# Tuning a helical minibinder against ribosomal protein uS8

The surface that this binder covers on uS8, a protein of the bacterial small ribosomal subunit, is built largely from loops. It offers tyrosine and proline rings, charged side chains and exposed backbone groups.

Target sequence: MYIDLVNRIKNAQEAGKKIVRAPYSNMDKEIASLLLKRGFVSKVNIVGRGADKVIKIYLRPSAVSGFDFASKPSIQRYTGWKDIRPVKSGYGMLVLSTPKGIMSGEDARKEKVGGKVLFKIW

The starting design is a 75-residue minibinder: MTFEEIFRRLSEIMKSINRAETVRELEKLYRELEELERELKKVPVKSSKDRYYYNNSLKWIKQGMLIVRELIARQ

Folding the sequences together gives this model.
Amino acid sequence: MYIDLVNRIKNAQEAGKKIVRAPYSNMDKEIASLLLKRGFVSKVNIVGRGADKVIKIYLRPSAVSGFDFASKPSIQRYTGWKDIRPVKSGYGMLVLSTPKGIMSGEDARKEKVGGKVLFKIW
Amino acid sequence: MTFEEIFRRLSEIMKSINRAETVRELEKLYRELEELERELKKVPVKSSKDRYYYNNSLKWIKQGMLIVRELIARQ
């Protein structure tokens, strides 16, 4: 579940750790890749095979200041692309699940696709 | 239909589910989801990216159908 992934990153960042591991899933890999692209983490590797695959994430010091989960029922968390607003005046990122995949709020506006809000990170 | 057209139809249907106020509206949206599923099945899947889009779109359609059924049941 993506909440576990984000909590692992948050807790590791607060503890000053440089590496965090999470169980592999396609969704979590997509989220980790988006975090890498936007500079919230420094490197992402997939290690292991089959059921023992893990996502190995290299953290950047002080790169994550906070997060906010959307904990509403799934349809109430749906956001149309026109309603997407910047997170923390552009310093943060809204993360959505869309039919086109996991993407940032900025990319969802460009693609003109709405989605289910997963979390904000800054 | 292309995947882009399916994405746009899905987006409009999901927004309409959020705004629906009557069982009649919800029943219409369910039929629209059924139509979209039939159209999705006609879309060529030639790459792993196409397979990913197909699988994602199907999951969203089925989730929409489930949500609509639950909303109708509350009436």
């Amino acid at each position: 579940m993506y909440i576990d992934l984000v909590n692992r990153i948050k807790n590791a960042q607060e503890a000053g750790k440089k590496i965090v591991r999470a169980p592999y899933s396609n969704m979590d890999k997509e989220i980790a890749s988006l975090l890498l692209k936007r500079g919230f983490v420094s490197k992402v590797n997939i290690v292991g095979r089959g059921a023992d695959k893990v996502i190995k994430i290299y953290l950047r010091p002080s790169a994550v200041s906070g997060f906010d989960f959307a904990s509403k029922p799934s349809i109430q968390r749906y956001t149309g692309w026109k309603d997407i607003r910047p997170v923390k005046s552009g310093y943060g990122m809204l993360v959505l699940s869309t039919p086109k995949g996991i993407m940032s709020g900025e990319d969802a506006r460009k693609e003109k696709v709405g989605g289910k809000v997963l979390f904000k990170i800054w | 239909m292309t995947f882009e057209e399916i994405f746009r139809r899905l987006s409009e249907i999901m927004k309409s589910i959020n705004r629906a106020e009557t069982v009649r509206e919800l029943e219409k949206l369910y039929r629209e989801l059924e139509e979209l599923e039939r159209e999705l099945k006609k879309v060529p899947v030639k790459s792993s990216k196409d397979r990913y889009y197909y699988n994602n779109s199907l999951k969203w359609i089925k989730q929409g159908m489930l949500i609509v059924r639950e909303l109708i049941a509350r009436q």

Helices 1 and 3 of the binder face the target. Binder residues F7, L10, Y53, N56 and W60 gather around target P99 and K100, while binder S11 and M14 meet target Y78. Each mutant is compared with the baseline, meaning the best design up to that point. All structures and outcomes here come from computation, and none has been measured.

## 1. S11D

If S11D were made, binding to the target would probably improve. In helix 1, the serine hydrogen-bonds to target Y78. Aspartate also hydrogen-bonds to this tyrosine and rests against it, although a backbone hydrogen bond disappears. Elsewhere, binder K15 reaches target G80, and binder E4 no longer lies near the similarly charged target E111. A closer fit around the tyrosine may explain the gain. S11D enters the baseline.

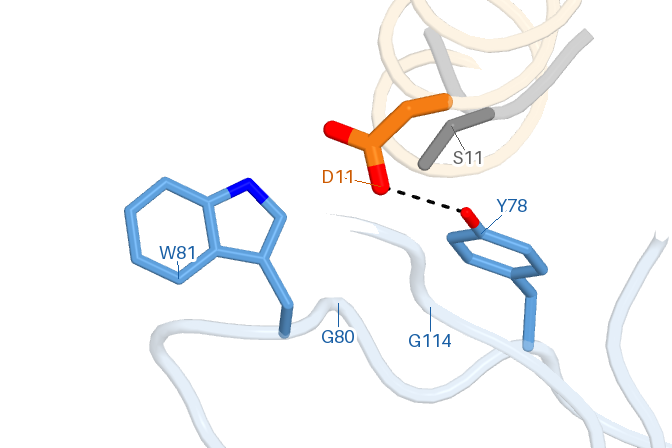
S11D beside target Y78, G80, W81 and G114, with the old side chain in gray, the new one in orange and target residues in blue. Only one of the repeated predictions is pictured each time, with dashes for its possible hydrogen bonds; the description keeps to bonds found in a majority of the models.

## 2. W60L

The W60L variant shows better predicted binding. From helix 3, tryptophan spreads across target Y78, T98, P99, G115 and K116. Leucine touches only T98 and P99 of these, and binder L10 loses contact with target P99. The shrinking contacts do not explain the gain, though a smaller hydrophobic group may let the helix settle more comfortably. W60L is carried forward.

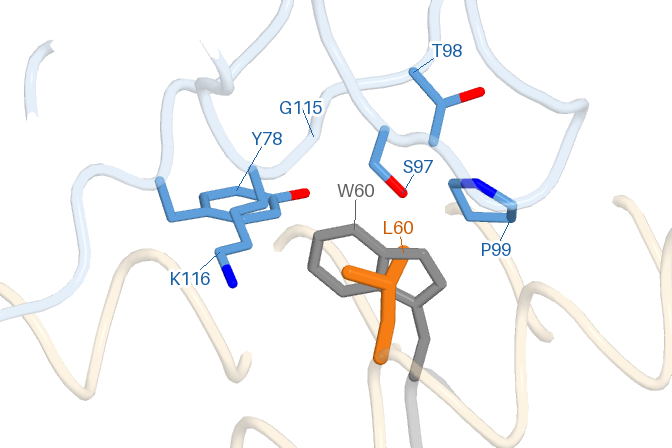
W60L with target Y78, T98, P99, G115 and K116.

## 3. F7Y

Introducing F7Y into the binder lowers its predicted affinity. Either ring, projecting from helix 1, lies against target P99, K100 and V113. Since the partners are the same, the likely cost is the added hydroxyl, which may be partly shielded from water without a compensating hydrogen bond. The baseline keeps F7.

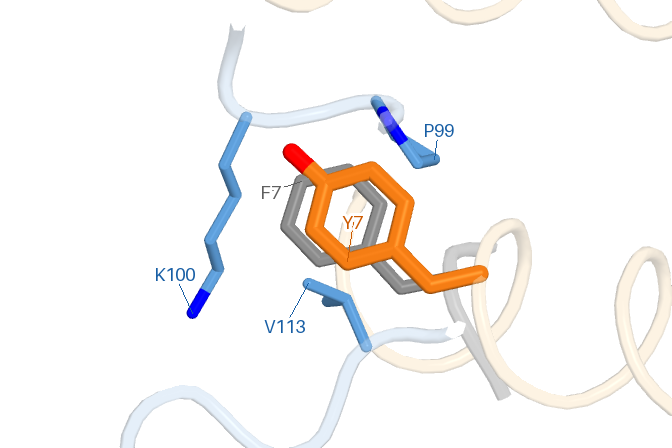
F7Y next to target P99, K100 and V113.

## 4. N18L

With N18L, binding would probably be compromised. In the current baseline, this helix 1 asparagine hydrogen-bonds to the backbone of target Y78. The leucine side chain cannot do so and leans on target I75 instead. In helix 3, binder L60 parts from target T98, and binder I67 from target Q76. The penalty may therefore reflect a wider shift in how the binder sits. N18 stays.

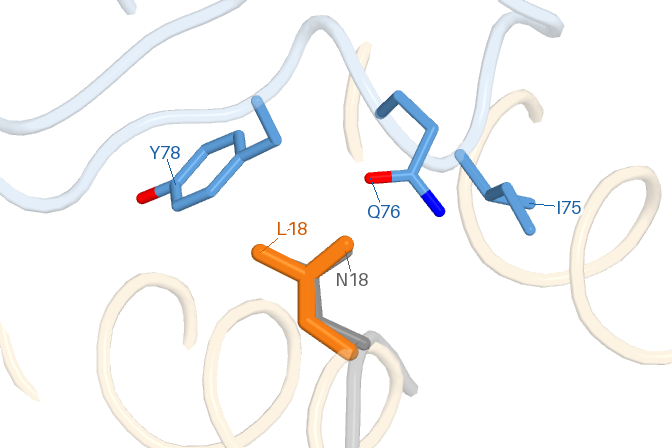
N18L near target I75, Q76 and Y78.

## 5. L71R

The L71R variant shows essentially unchanged binding in the model. Leucine, late in helix 3, touches target I75, whereas arginine finds no lasting partner. That hydrophobic contact appears to contribute little. The replacement is not adopted.

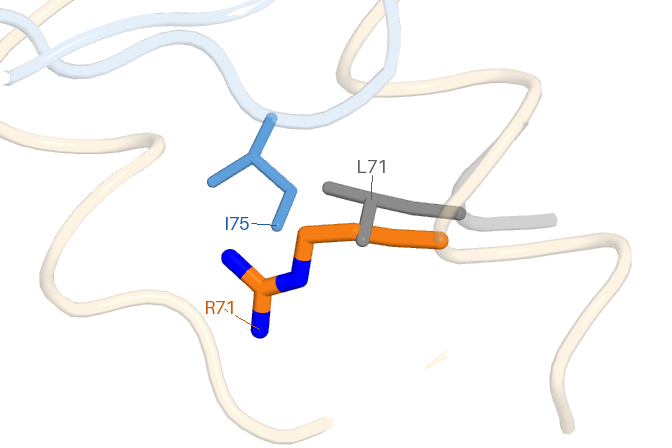
L71R alongside target I75.

## 6. Q63F

Introducing Q63F raises the binder's predicted affinity. The helix 3 glutamine only grazes target K116, but phenylalanine lies against both R77 and K116 of the target. An aromatic ring suits such residues because it can cover their aliphatic stems and interact favorably with positive charge.

Binder E70 also gains a salt bridge to target R77. Binder L60 trades target T98 for Y78, while binder K15 and I67 lose target Y78 and Q76, respectively. Q63F joins S11D and W60L in the baseline.

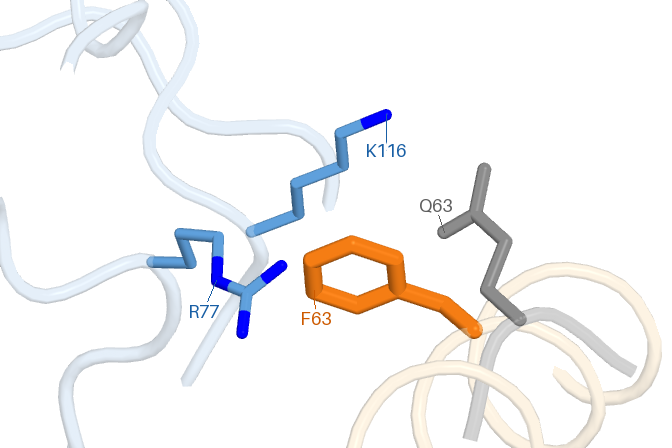
Q63F with target R77 and K116.

## 7. S57T

If S57T were made, binding would probably be unaffected. Serine and threonine at this helix 3 position both merely brush target P99, so the extra methyl group seems to add little. Binder F7 loses contact with target V113 at no evident cost. The baseline retains serine.

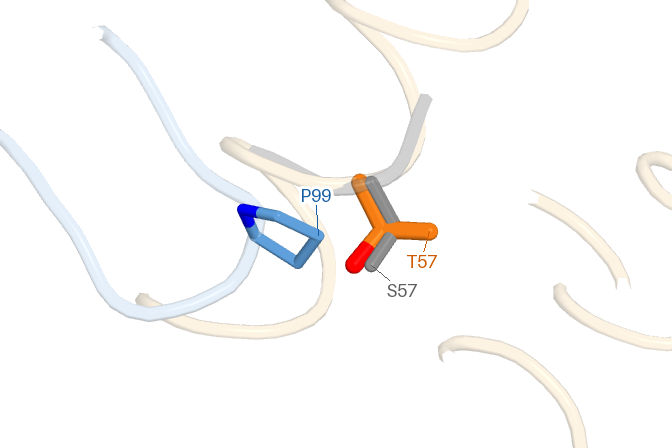
S57T near target P99.

## 8. I6V

The I6V variant is predicted to bind about as well as the baseline. Neither side chain at this helix 1 position engages the target consistently, which probably explains why removing a carbon matters so little. Isoleucine remains.

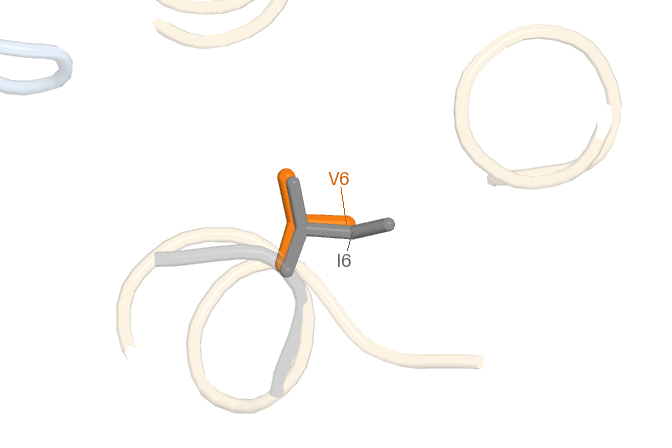
I6V, with no target residue close enough to be drawn.

## 9. I67L

Introducing I67L keeps the computed affinity about level. Isoleucine in helix 3 rests on target R77, which the differently branched leucine scarcely reaches. The hydrogen bond from binder N56 to the backbone of target P99 also disappears, suggesting that neither interaction is decisive. The baseline is unchanged.

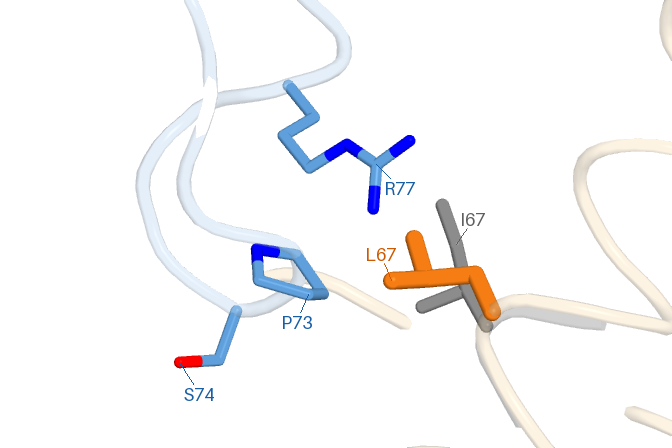
I67L beside target P73, S74 and R77.

## 10. E39S

Making E39S would probably leave binding untouched. The position lies in helix 2, outside the interface, and neither glutamate nor serine holds a contact with the target. The replacement is set aside.

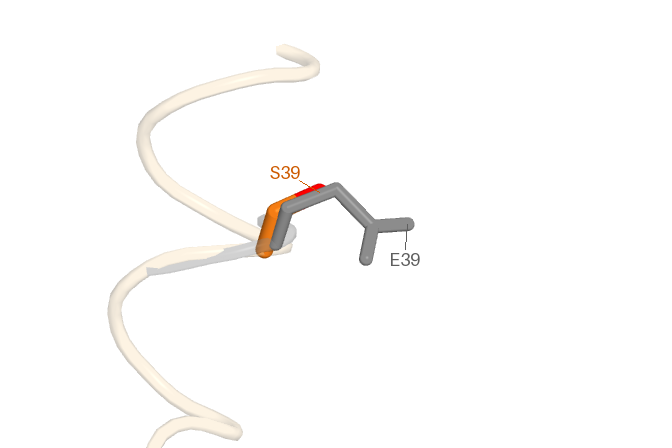
E39S, with no target residue within drawing distance.

## 11. K15L

The K15L variant shows little change in predicted binding. Lysine in helix 1 lies against target G80, while leucine meets target Y78. One modest contact seems to substitute for another, and the baseline keeps lysine.

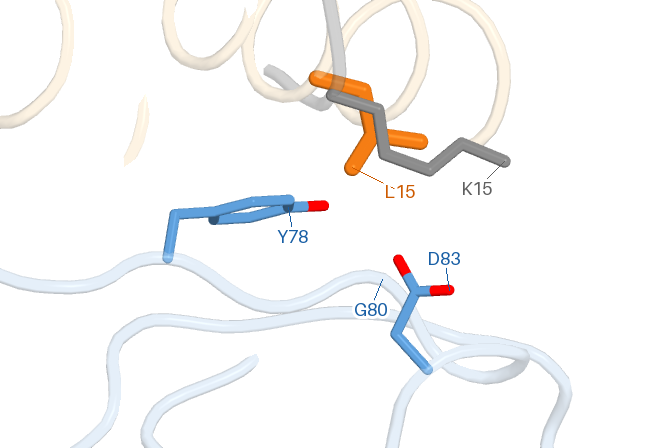
K15L with target Y78, G80 and D83.

## 12. E70D

Introducing E70D roughly preserves the expected affinity. Glutamate in helix 3 forms a salt bridge with target R77, but aspartate, a methylene shorter, makes no stable contact. Surface salt bridges often yield little net energy because water solvates the separate charges well, and that may apply here. E70 is retained.

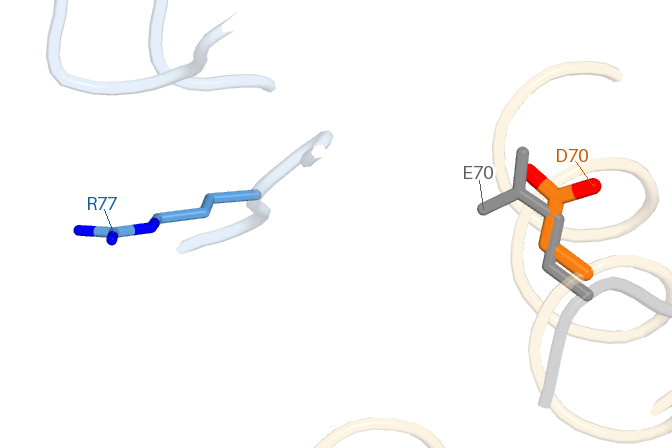
E70D and target R77.

## 13. D11H

If D11H were made, binding would probably suffer. Histidine maintains a hydrogen bond to target Y78 and adds contact with target G80, while binder F7 loses target V113. That same loss is tolerated in S57T, so it is an unlikely explanation alone. The bulkier imidazole ring may fit this loop less well. Aspartate stays.

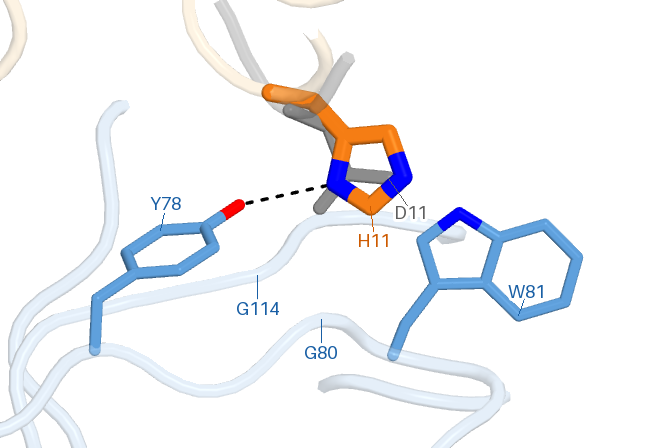
D11H among target Y78, G80, W81 and G114.

## 14. Y52F

The Y52F variant shows about the same modelled binding. The helix 3 tyrosine hydrogen-bonds to target E30 and sits against both that residue and target G101. Phenylalanine loses the bond, keeps the ring contacts and adds target K100. Binder N56 also loses its hydrogen bond to the target P99 backbone. The hydroxyl appears dispensable, but with no gain the baseline keeps Y52.

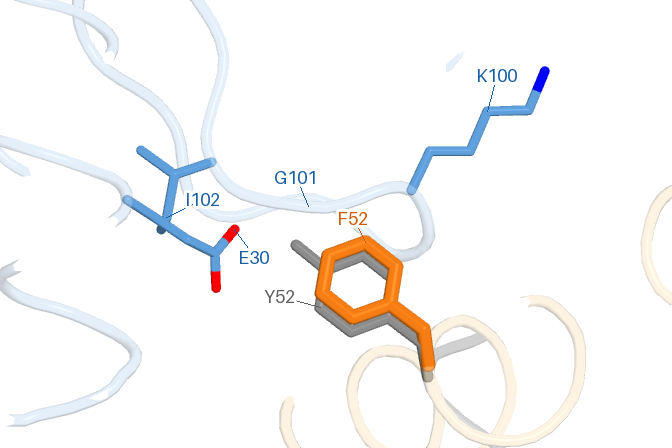
Y52F with target E30, K100, G101 and I102.

## 15. E4D

Introducing E4D leaves the predicted affinity much as it is. Shortening this acidic side chain near the start of helix 1 breaks its salt bridge with target K100 and supplies no other contact. As with binder E70, the ion pair seems to matter little. E4 remains.

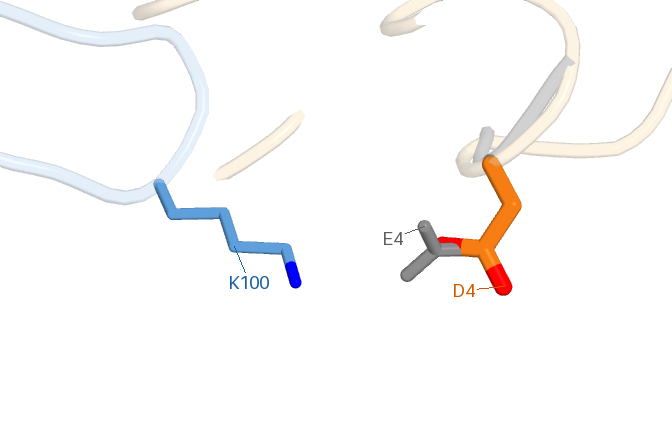
E4D near target K100.

## 16. D11N

With D11N, binding would probably stay the same. Asparagine resembles aspartate in size and shape and preserves the hydrogen bond to target Y78. Since serine and histidine both fare worse than aspartate, the position seems to favor a polar group of intermediate size, with no need for negative charge. The baseline keeps D11.

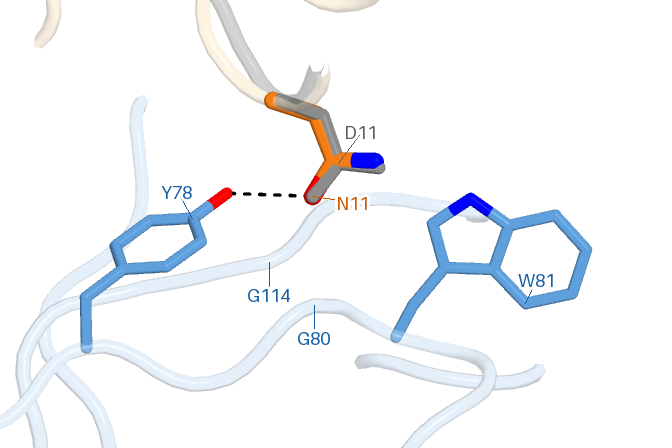
D11N beside target Y78, G80, W81 and G114.

## 17. N18F

The N18F variant shows essentially unchanged predicted binding. Phenylalanine gives up the hydrogen bond to the backbone of target Y78 but lies against that residue instead. Leucine, tested on an earlier baseline, contacts target I75 and fares worse. Staying in touch with the tyrosine may thus matter more than the kind of contact made. N18 is kept.

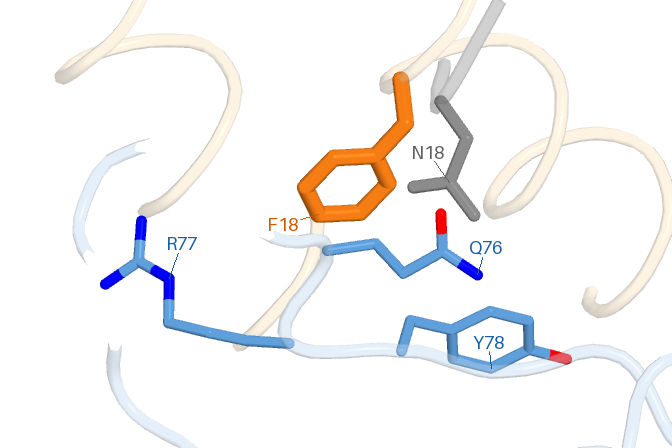
N18F alongside target Q76, R77 and Y78.

## 18. F63R

Introducing F63R sharply lowers the predicted affinity. Arginine still touches target K116, but brings its own positive charge close to that lysine. The contact with target R77 disappears, as does the salt bridge from binder E70. Repulsion probably compounds the loss of the aromatic ring. Phenylalanine stays.

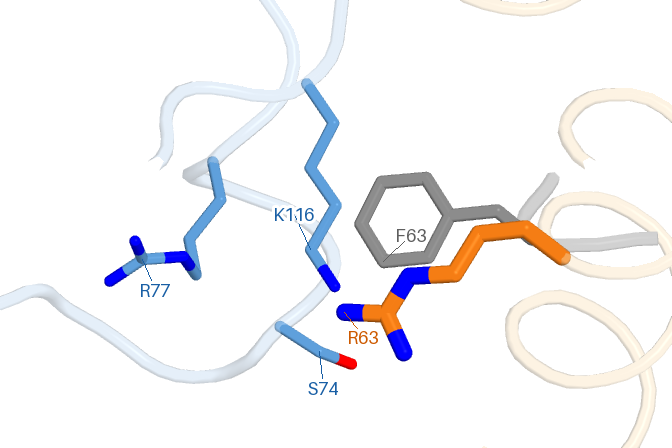
F63R with target S74, R77 and K116.

## 19. F63I

If F63I were made, binding would probably be severely compromised. Isoleucine reaches target K116 but not target R77, which also loses its salt bridge with binder E70. Binder L60 switches from target Y78 to T98. New contacts, from binder D11 to the target G114 backbone and from binder I67 to target Q76, fail to compensate.

Isoleucine is uncharged, so repulsion cannot explain this loss, and E70D suggests that the salt bridge is expendable. The likeliest requirement is a broad, flat ring spanning both basic residues. F63 is retained.

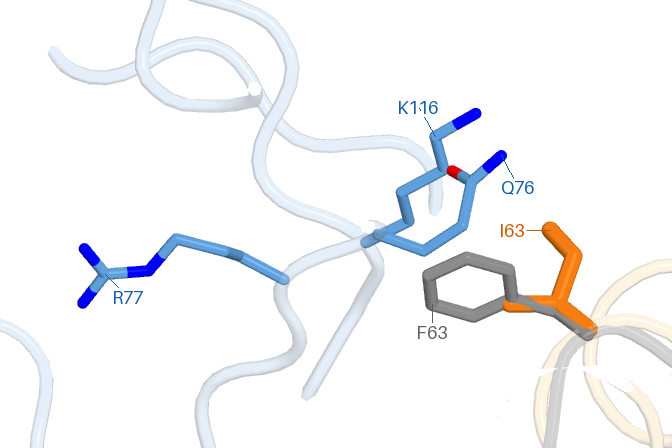
F63I with target Q76, R77 and K116.

## What this surface asks of a binder

The best design combines S11D, W60L and Q63F: MTFEEIFRRLDEIMKSINRAETVRELEKLYRELEELERELKKVPVKSSKDRYYYNNSLKLIKFGMLIVRELIARQ

Its predicted binding is far better than that of the starting design, and its interface is modelled with confidence.

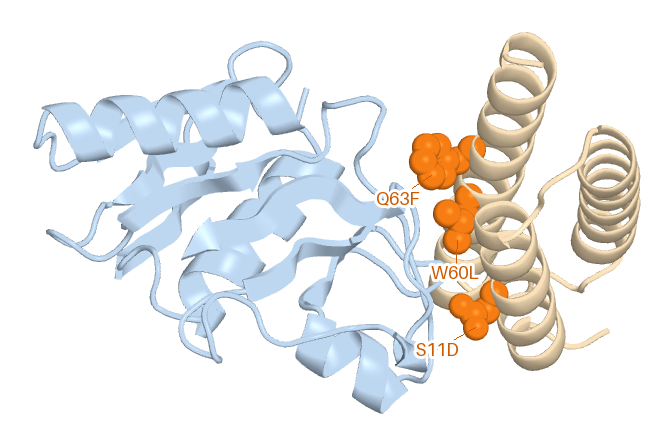
The whole final complex, with the target in pale blue, the binder in pale orange and the side chains that differ from the start as orange spheres.

The predictions most strongly favor phenylalanine at binder position 63, lying across target R77 and K116. At binder position 60 they prefer leucine to tryptophan against target Y78 and P99, and at position 7 they prefer phenylalanine to tyrosine over target P99, K100 and V113.

Around target Y78, they favor a medium-sized hydrogen-bonding side chain, aspartate or asparagine, at binder position 11. Position 18 accepts asparagine or phenylalanine, both of which contact that tyrosine. Binder M14, Y53 and N56 also line the modelled interface, but their preferences are untested. The salt bridges from binder E4 and E70 and the hydroxyl of binder Y52 each appear dispensable when removed individually.

The predictions argue above all against arginine or isoleucine at binder position 63, and also against tyrosine at 7, histidine at 11 and leucine at 18. On this surface, they appear to reward side chains of suitable size and shape more than extra contacts or paired charges.